Q: A phenylalanine on a helix, with acidic residues nearby, marks this site on the target, a bacterial glyoxalase/bleomycin resistance protein/dioxygenase.

The target sequence is: MTPFKKVHHICIAVHDIERASEYYESVGIGPWQDYGSLAQYSDLEVPDVDGFFASVYRTAQVGDLQLQLVQPGAGSPQRRFLDEHGEGIFHIGFEVGDIDESEAQAAALRMEVLMRGRRPDGSGFAYFDTADRAGGVVLELRSTSAPASS

The starting design, a 64-residue minibinder, is: MTLPDKIFAMLLAHGEKNGFTPQVMKAIRLYAKYKQSARKNKESPESKELLRQLLEEGEKIFLN

The predicted pose of the binder on its target:
Amino acid sequence: MTPFKKVHHICIAVHDIERASEYYESVGIGPWQDYGSLAQYSDLEVPDVDGFFASVYRTAQVGDLQLQLVQPGAGSPQRRFLDEHGEGIFHIGFEVGDIDESEAQAAALRMEVLMRGRRPDGSGFAYFDTADRAGGVVLELRSTSAPASS
Amino acid sequence: MTLPDKIFAMLLAHGEKNGFTPQVMKAIRLYAKYKQSARKNKESPESKELLRQLLEEGEKIFLN
């Protein structure tokens, strides 16, 4: 059983998020919005906490697909990717319902966790160390946070 | 709920109401560092120092 069934987004690592956003808008891809606060993760397992919080994200919706741009903070896996490979697609994110169950499914597939985080409501993300085998791409599982009220 | 977790909940509520300013984000980063350190050993000198810094930043934000 695989959790990798529903693509949610593609994230592109860039040196300069302002310049990249402007280019995409010039060809009709946008509008770009700042990603919400990264403050909500009550449980982080990341290589460098300061790098995680220094990363800047923007999103744009293209049909059913979200595009993300990241300008990575120092010490983050995204910065390492950028330093070693240059700009490009860093990860593909897959939407799941239960991130803990889906992460257990990935573990059964022998996938190693690169970074992970959880919000107080149990939603979150996990990045897997797949770039060497997946054509330079990190696979990610993510779940949408529960709304505070409906 | 432990004291650090209570402070984190207060920081989130404060940030959502008043904005995630650099001061609030500094405290949130201290919380994240504390949680990672405490998962290994909450009695370590590193964990104790991170907790002290988190409490100090919390005071600046909530007890002006």

How do the two meet?

A: Every structure and binding outcome here is a computational prediction, not a measurement. That phenylalanine is the target's F53, and the binder's second helix surrounds it with M25, I28, R29 and A32. Binder R29 and K33 form salt bridges with target D50, while binder Y31, Q36 and R39 follow the target's S42 to V46 stretch. The binder's F8 and L12, on the first helix, and F20, in a loop, lie along target S37 to S42.

Q: With that as the baseline, what comes of the swaps F20T and K33I?

A: Predicted affinity decreases sharply, and the candidate cannot be placed reliably on the target. In the baseline, F20 rests against target S37 and A39, and K33 touches target V49 while pairing with D50. Losing the ring, the charge or both could be responsible. Neither swap is kept.

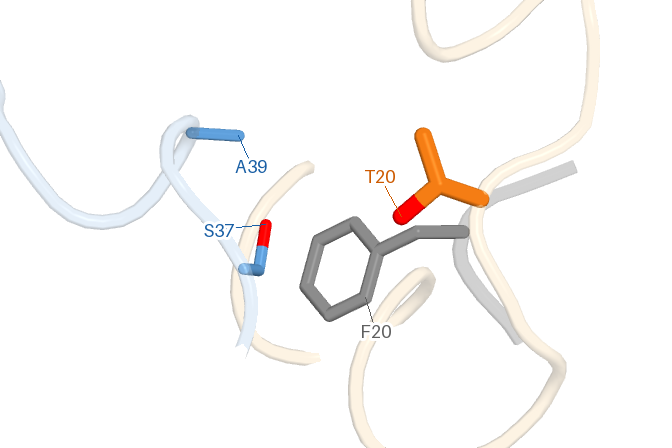
F20T beside target S37 and A39, with the old side chain in gray, the new one in orange and target residues in blue. Dashes in these pictures mark polar contacts in a single prediction; the description keeps to bonds found in a majority of the models.

Q: What about F8H with R39K?

A: The modelled interface improves, and this candidate becomes the baseline. F8 lies against target Y41 and S42, whereas H8 touches Q40 and S42 and hydrogen-bonds to the backbone of target A39. Binder R39 has a salt bridge with target D43; K39 pairs with both D43 and E45, though it sits near the target's positive R116. Binder K35 also gains a hydrogen bond to the target's S42 backbone. Better polar pairing is a plausible cause, but the credit belongs to the swaps jointly.

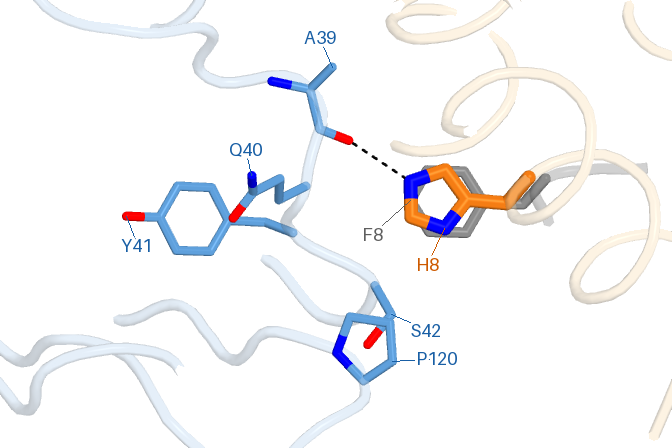
F8H with target A39, Q40, Y41, S42 and P120.

Q: How do I28F and G58V fare?

A: Predicted affinity decreases, so both are dropped. I28 spans target A39 and F53, but F28 reaches only A39. Binder H8 also loses target Q40, and binder L12 loses A39 and Q40, which suggests that the bulky ring nudges the first helix away. Position 58, on the third helix, has no lasting target contact either way, although valine there could affect the fold.

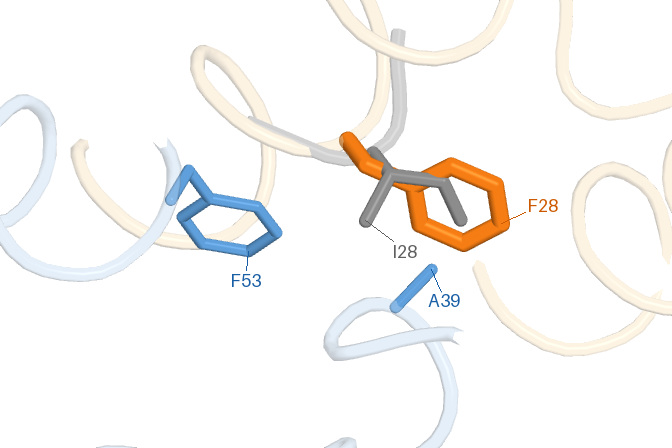
I28F beside target A39 and F53.

Q: And L12F by itself?

A: Predicted affinity increases, and F12 joins the baseline. The ring meets the same target residues as leucine, A39 and Q40, perhaps covering them more fully. Elsewhere, binder R29 settles against target D50 and binder Q36 against target E45, while H8 loses its contact with target Q40 and K35 its hydrogen bond to target S42.

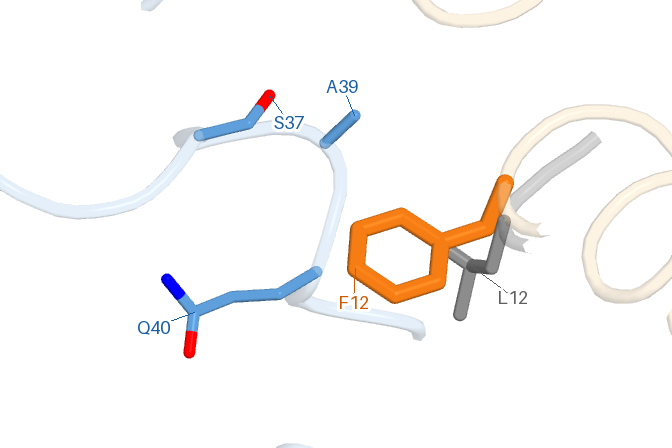
L12F with target S37, A39 and Q40.

Q: What happens with P4L and D5E?

A: The modelled interface improves, and both carry forward. These positions lie early in the first helix, with no persistent target contact before or after. Binder K35 regains its bond to the target's S42 backbone and now leans on D43. The effect may be indirect, but the contacts do not show how either swap produces it.

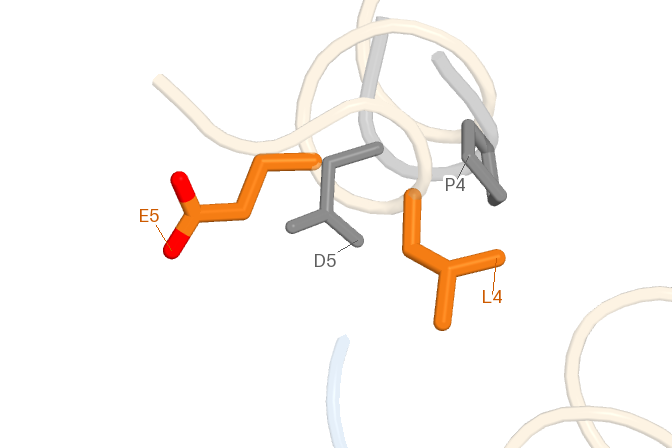
P4L and D5E, with no target residue near enough to be drawn.

Q: Does E43D in the binder change anything?

A: Predicted affinity stays about the same, and the baseline keeps E43. The swap shortens a loop side chain while preserving its charge, and neither version engages the target steadily.

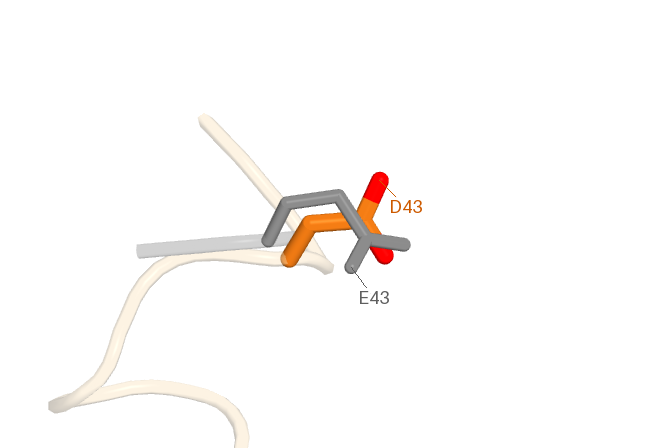
Binder E43D, with no target residue near enough to be drawn.

Q: What does R29Y do?

A: The modelled interface deteriorates badly, so R29 stays. Arginine lies against target F53 and D50 and forms a salt bridge with the latter. Tyrosine retains only F53. A long, flexible, positive side chain probably suits this meeting of a ring and an acid better than a rigid, neutral one.

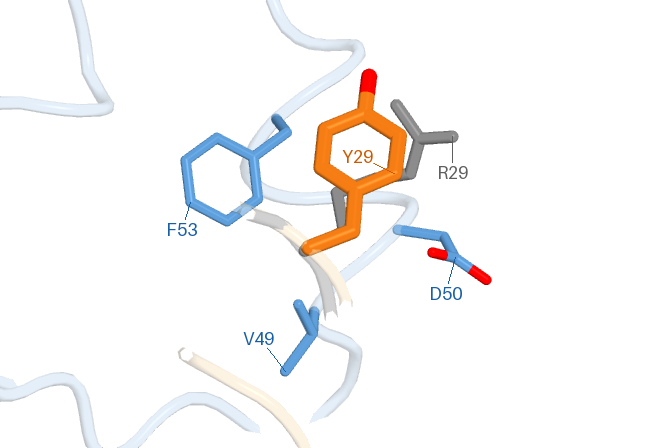
R29Y beside target V49, D50 and F53.

Q: How about H8F together with F12K?

A: There is a large decrease in predicted affinity, and no dependable bound arrangement emerges. Phenylalanine cannot make the hydrogen bond from H8 to the target's A39 backbone, and lysine puts a charge where F12 covers target A39 and Q40. Either could hurt, and the baseline takes neither.

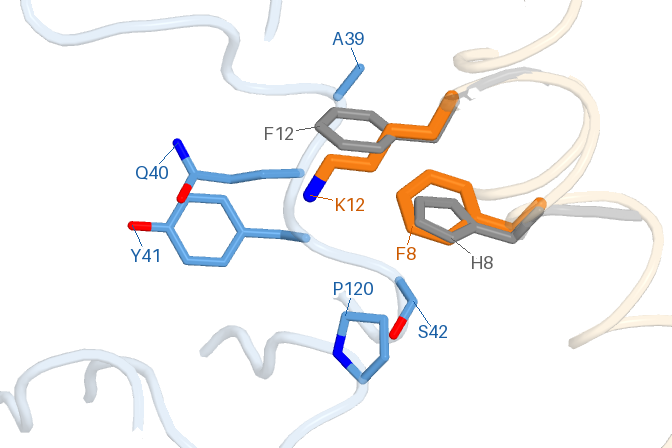
H8F and F12K laid onto the earlier design's pose, with target A39, Q40, Y41, S42 and P120.

Q: And K35R?

A: The modelled interface is essentially unchanged, and K35 remains. From the second helix, both side chains bond to the target's S42 backbone and touch D43. Arginine adds close contact with S42 and a salt bridge with D43, yet brings no clear gain. An exposed salt bridge may only just repay the cost of taking its charges out of water.

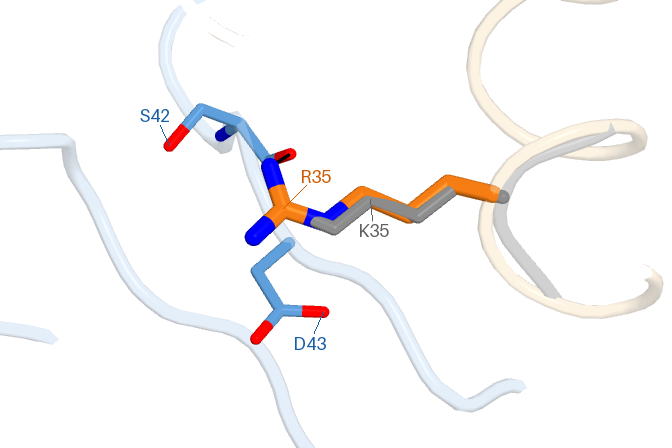
K35R with target S42 and D43.

Q: What follows from F12Y and R29K?

A: Predicted affinity holds roughly level, so the baseline stands. Y12 covers target A39 and Q40 as F12 does. K29 lies against target V49 and F53, without the salt bridge to D50. Unless Y12 is compensating, that bridge is dispensable, so its loss alone is unlikely to explain R29Y. Positive charge or flexibility may matter more.

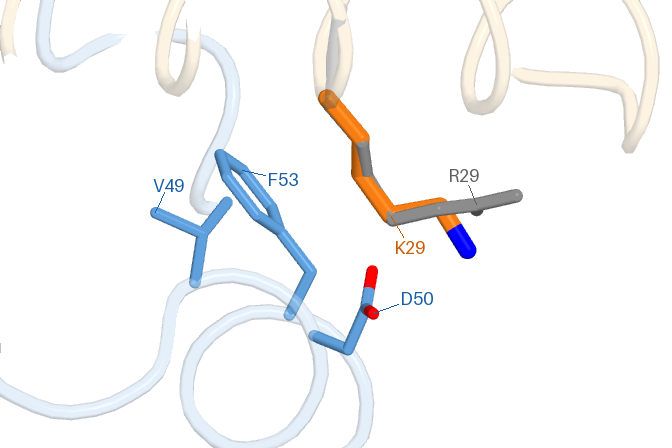
R29K beside target V49, D50 and F53.

Q: What about H8F paired with K39R?

A: The modelled interface deteriorates greatly, and H8 and K39 are retained. F8 touches a broad patch of the target, A39 through S42 plus P120, but gives up the hydrogen bond to the A39 backbone. Binder R39 keeps the salt bridges with target D43 and E45. Wider contact evidently need not help. The lost hydrogen bond is a reasonable suspect, though this candidate undoes the earlier pair together and isolates neither swap.

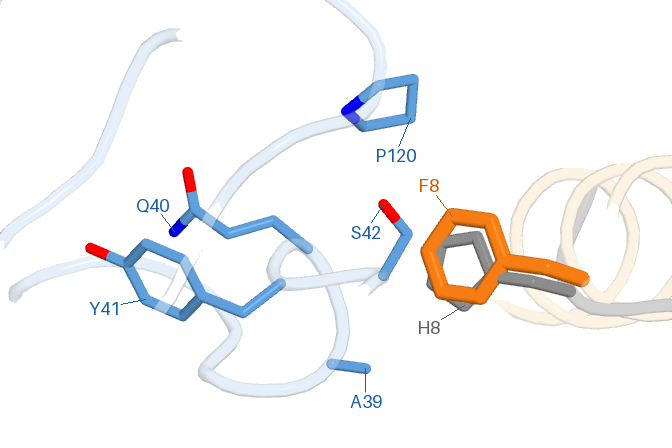
H8F with target A39, Q40, Y41, S42 and P120.

Q: How does M25N turn out?

A: Predicted affinity decreases, and the swap is discarded. Methionine reaches target A39 and F53, while asparagine holds no stable contact with the target. It is probably too short and too polar for this hydrophobic patch.

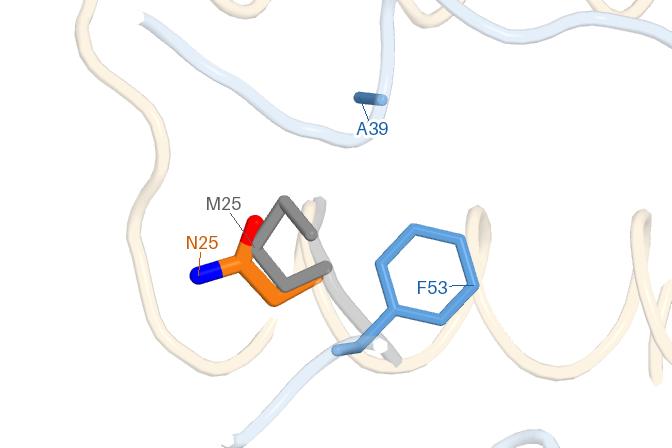
M25N beside target A39 and F53.

Q: And Y31F?

A: Little changes in predicted affinity, and Y31 stays in the baseline. Removing the hydroxyl removes a hydrogen bond to the target's S42 backbone, but the ring still rests on S42. That bond seems to contribute little.

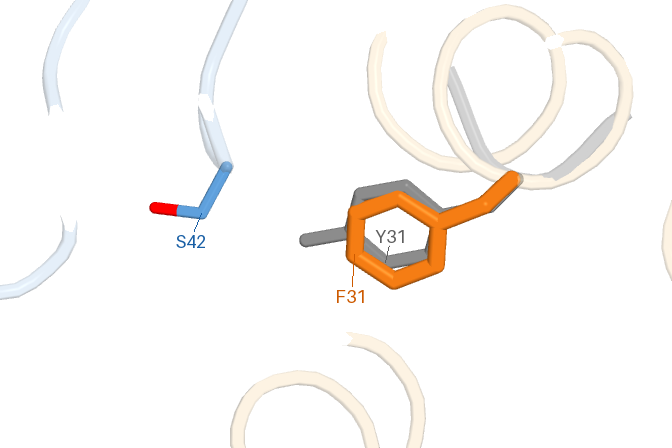
Y31F beside target S42.

Q: What do I28T and Y31A do together?

A: The modelled interface deteriorates, so neither is adopted. T28 still touches target A39 and F53, but A31 falls out of steady contact, and binder K35 loses its bond to the target's S42 backbone. Set beside Y31F, this hints that the ring is the useful part of Y31, although a smaller, more polar residue at 28 may also cost something.

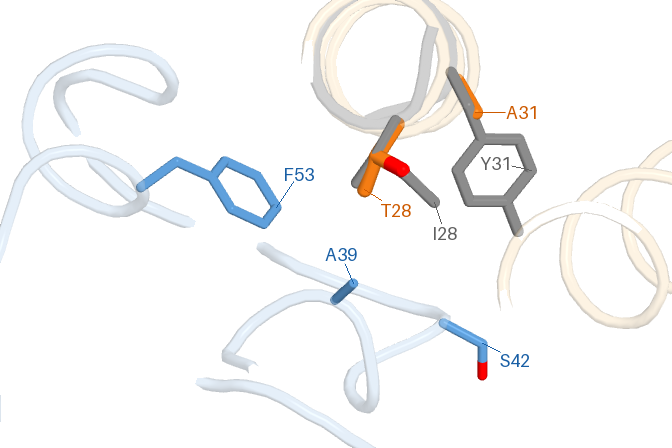
I28T and Y31A with target A39, S42 and F53.

Q: What is the result of M25W with Q36L?

A: Predicted affinity decreases, leaving the baseline as it is. W25 keeps methionine's partners, target A39 and F53. Q36 touches target L44 and E45 and hydrogen-bonds to the V46 backbone, whereas L36 retains only E45. Binder H8 picks up target Y41. The lost glutamine contacts offer a likely explanation, but the bulk of tryptophan cannot be excluded.

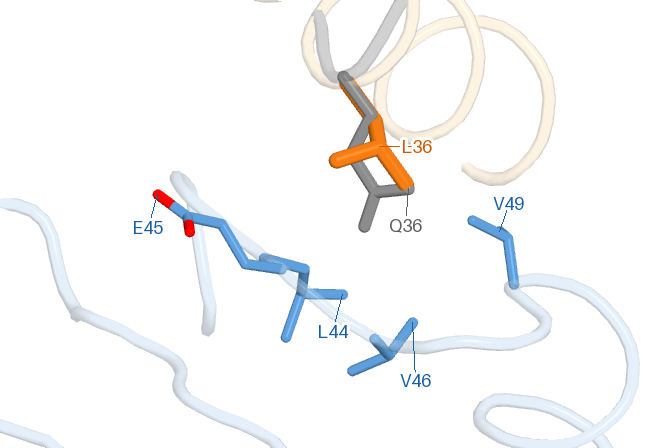
Q36L with target L44, E45, V46 and V49.

Q: And F12L with K33S?

A: Predicted affinity decreases steeply, and both swaps are left out. L12 still meets target A39 and Q40. S33 only grazes target V49 and lacks lysine's salt bridge with D50. Binder K39 is no longer close to target R116, which does not rescue the candidate. F12L reverses an earlier gain, and the size of the drop suggests that K33S adds to the damage.

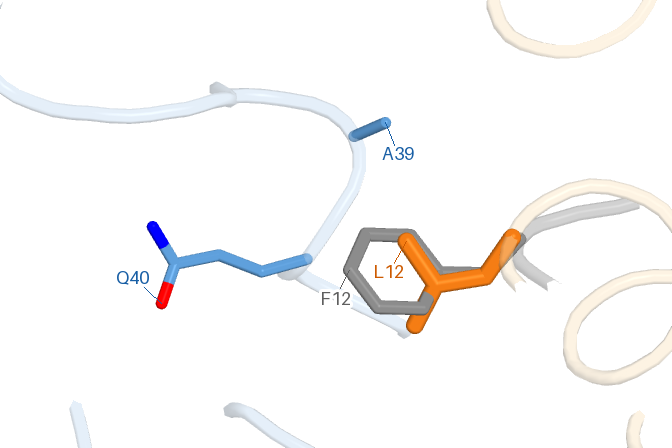
F12L beside target A39 and Q40.

Q: Which design comes out best overall?

A: It is the baseline carrying P4L, D5E, F8H, L12F and R39K. Its modelled interface improves greatly on the starting one and is predicted with confidence.

Its sequence is: MTLLEKIHAMLFAHGEKNGFTPQVMKAIRLYAKYKQSAKKNKESPESKELLRQLLEEGEKIFLN

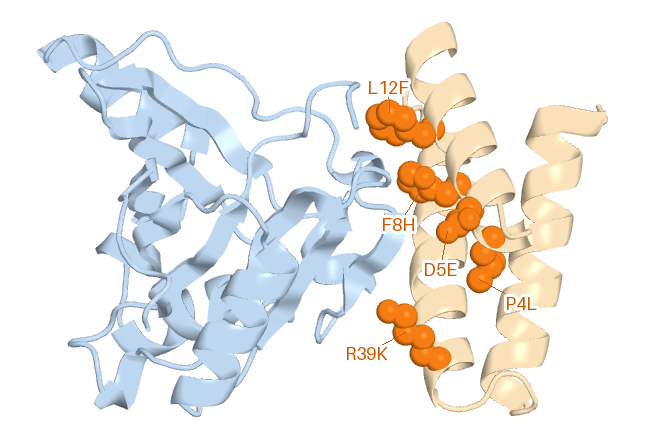
The whole final complex, with the target in pale blue, the binder in pale orange and the side chains that differ from the start as orange spheres.

Q: So what does this target want from a binder?

A: The predictions favor hydrophobic cover over target A39 and F53, supplied by binder M25 and I28, with F20 and A32 alongside. An aromatic ring at binder position 12, over target A39 and Q40, is preferred to leucine. Near the target's acids, they favor long, positive side chains: arginine or perhaps lysine at 29 and lysine at 33 by target D50, lysine or arginine at 35 by target D43, and lysine at 39 by target D43 and E45.

Along the target's backbone, the favored design has H8 bonding to target A39 and Q36 to target V46, while a ring at 31 appears sufficient against target S42. Binder L4 and E5 help as a pair, for reasons that remain unclear.

The clearest things to avoid are tyrosine at 29 and a short polar residue at 25. Paired swaps, whose members cannot be judged separately, also argue against restoring F8 with R39, putting a charge at 12, enlarging 25 or 28, making 28 polar, shrinking 20, 31 or 33, and removing the amide at 36.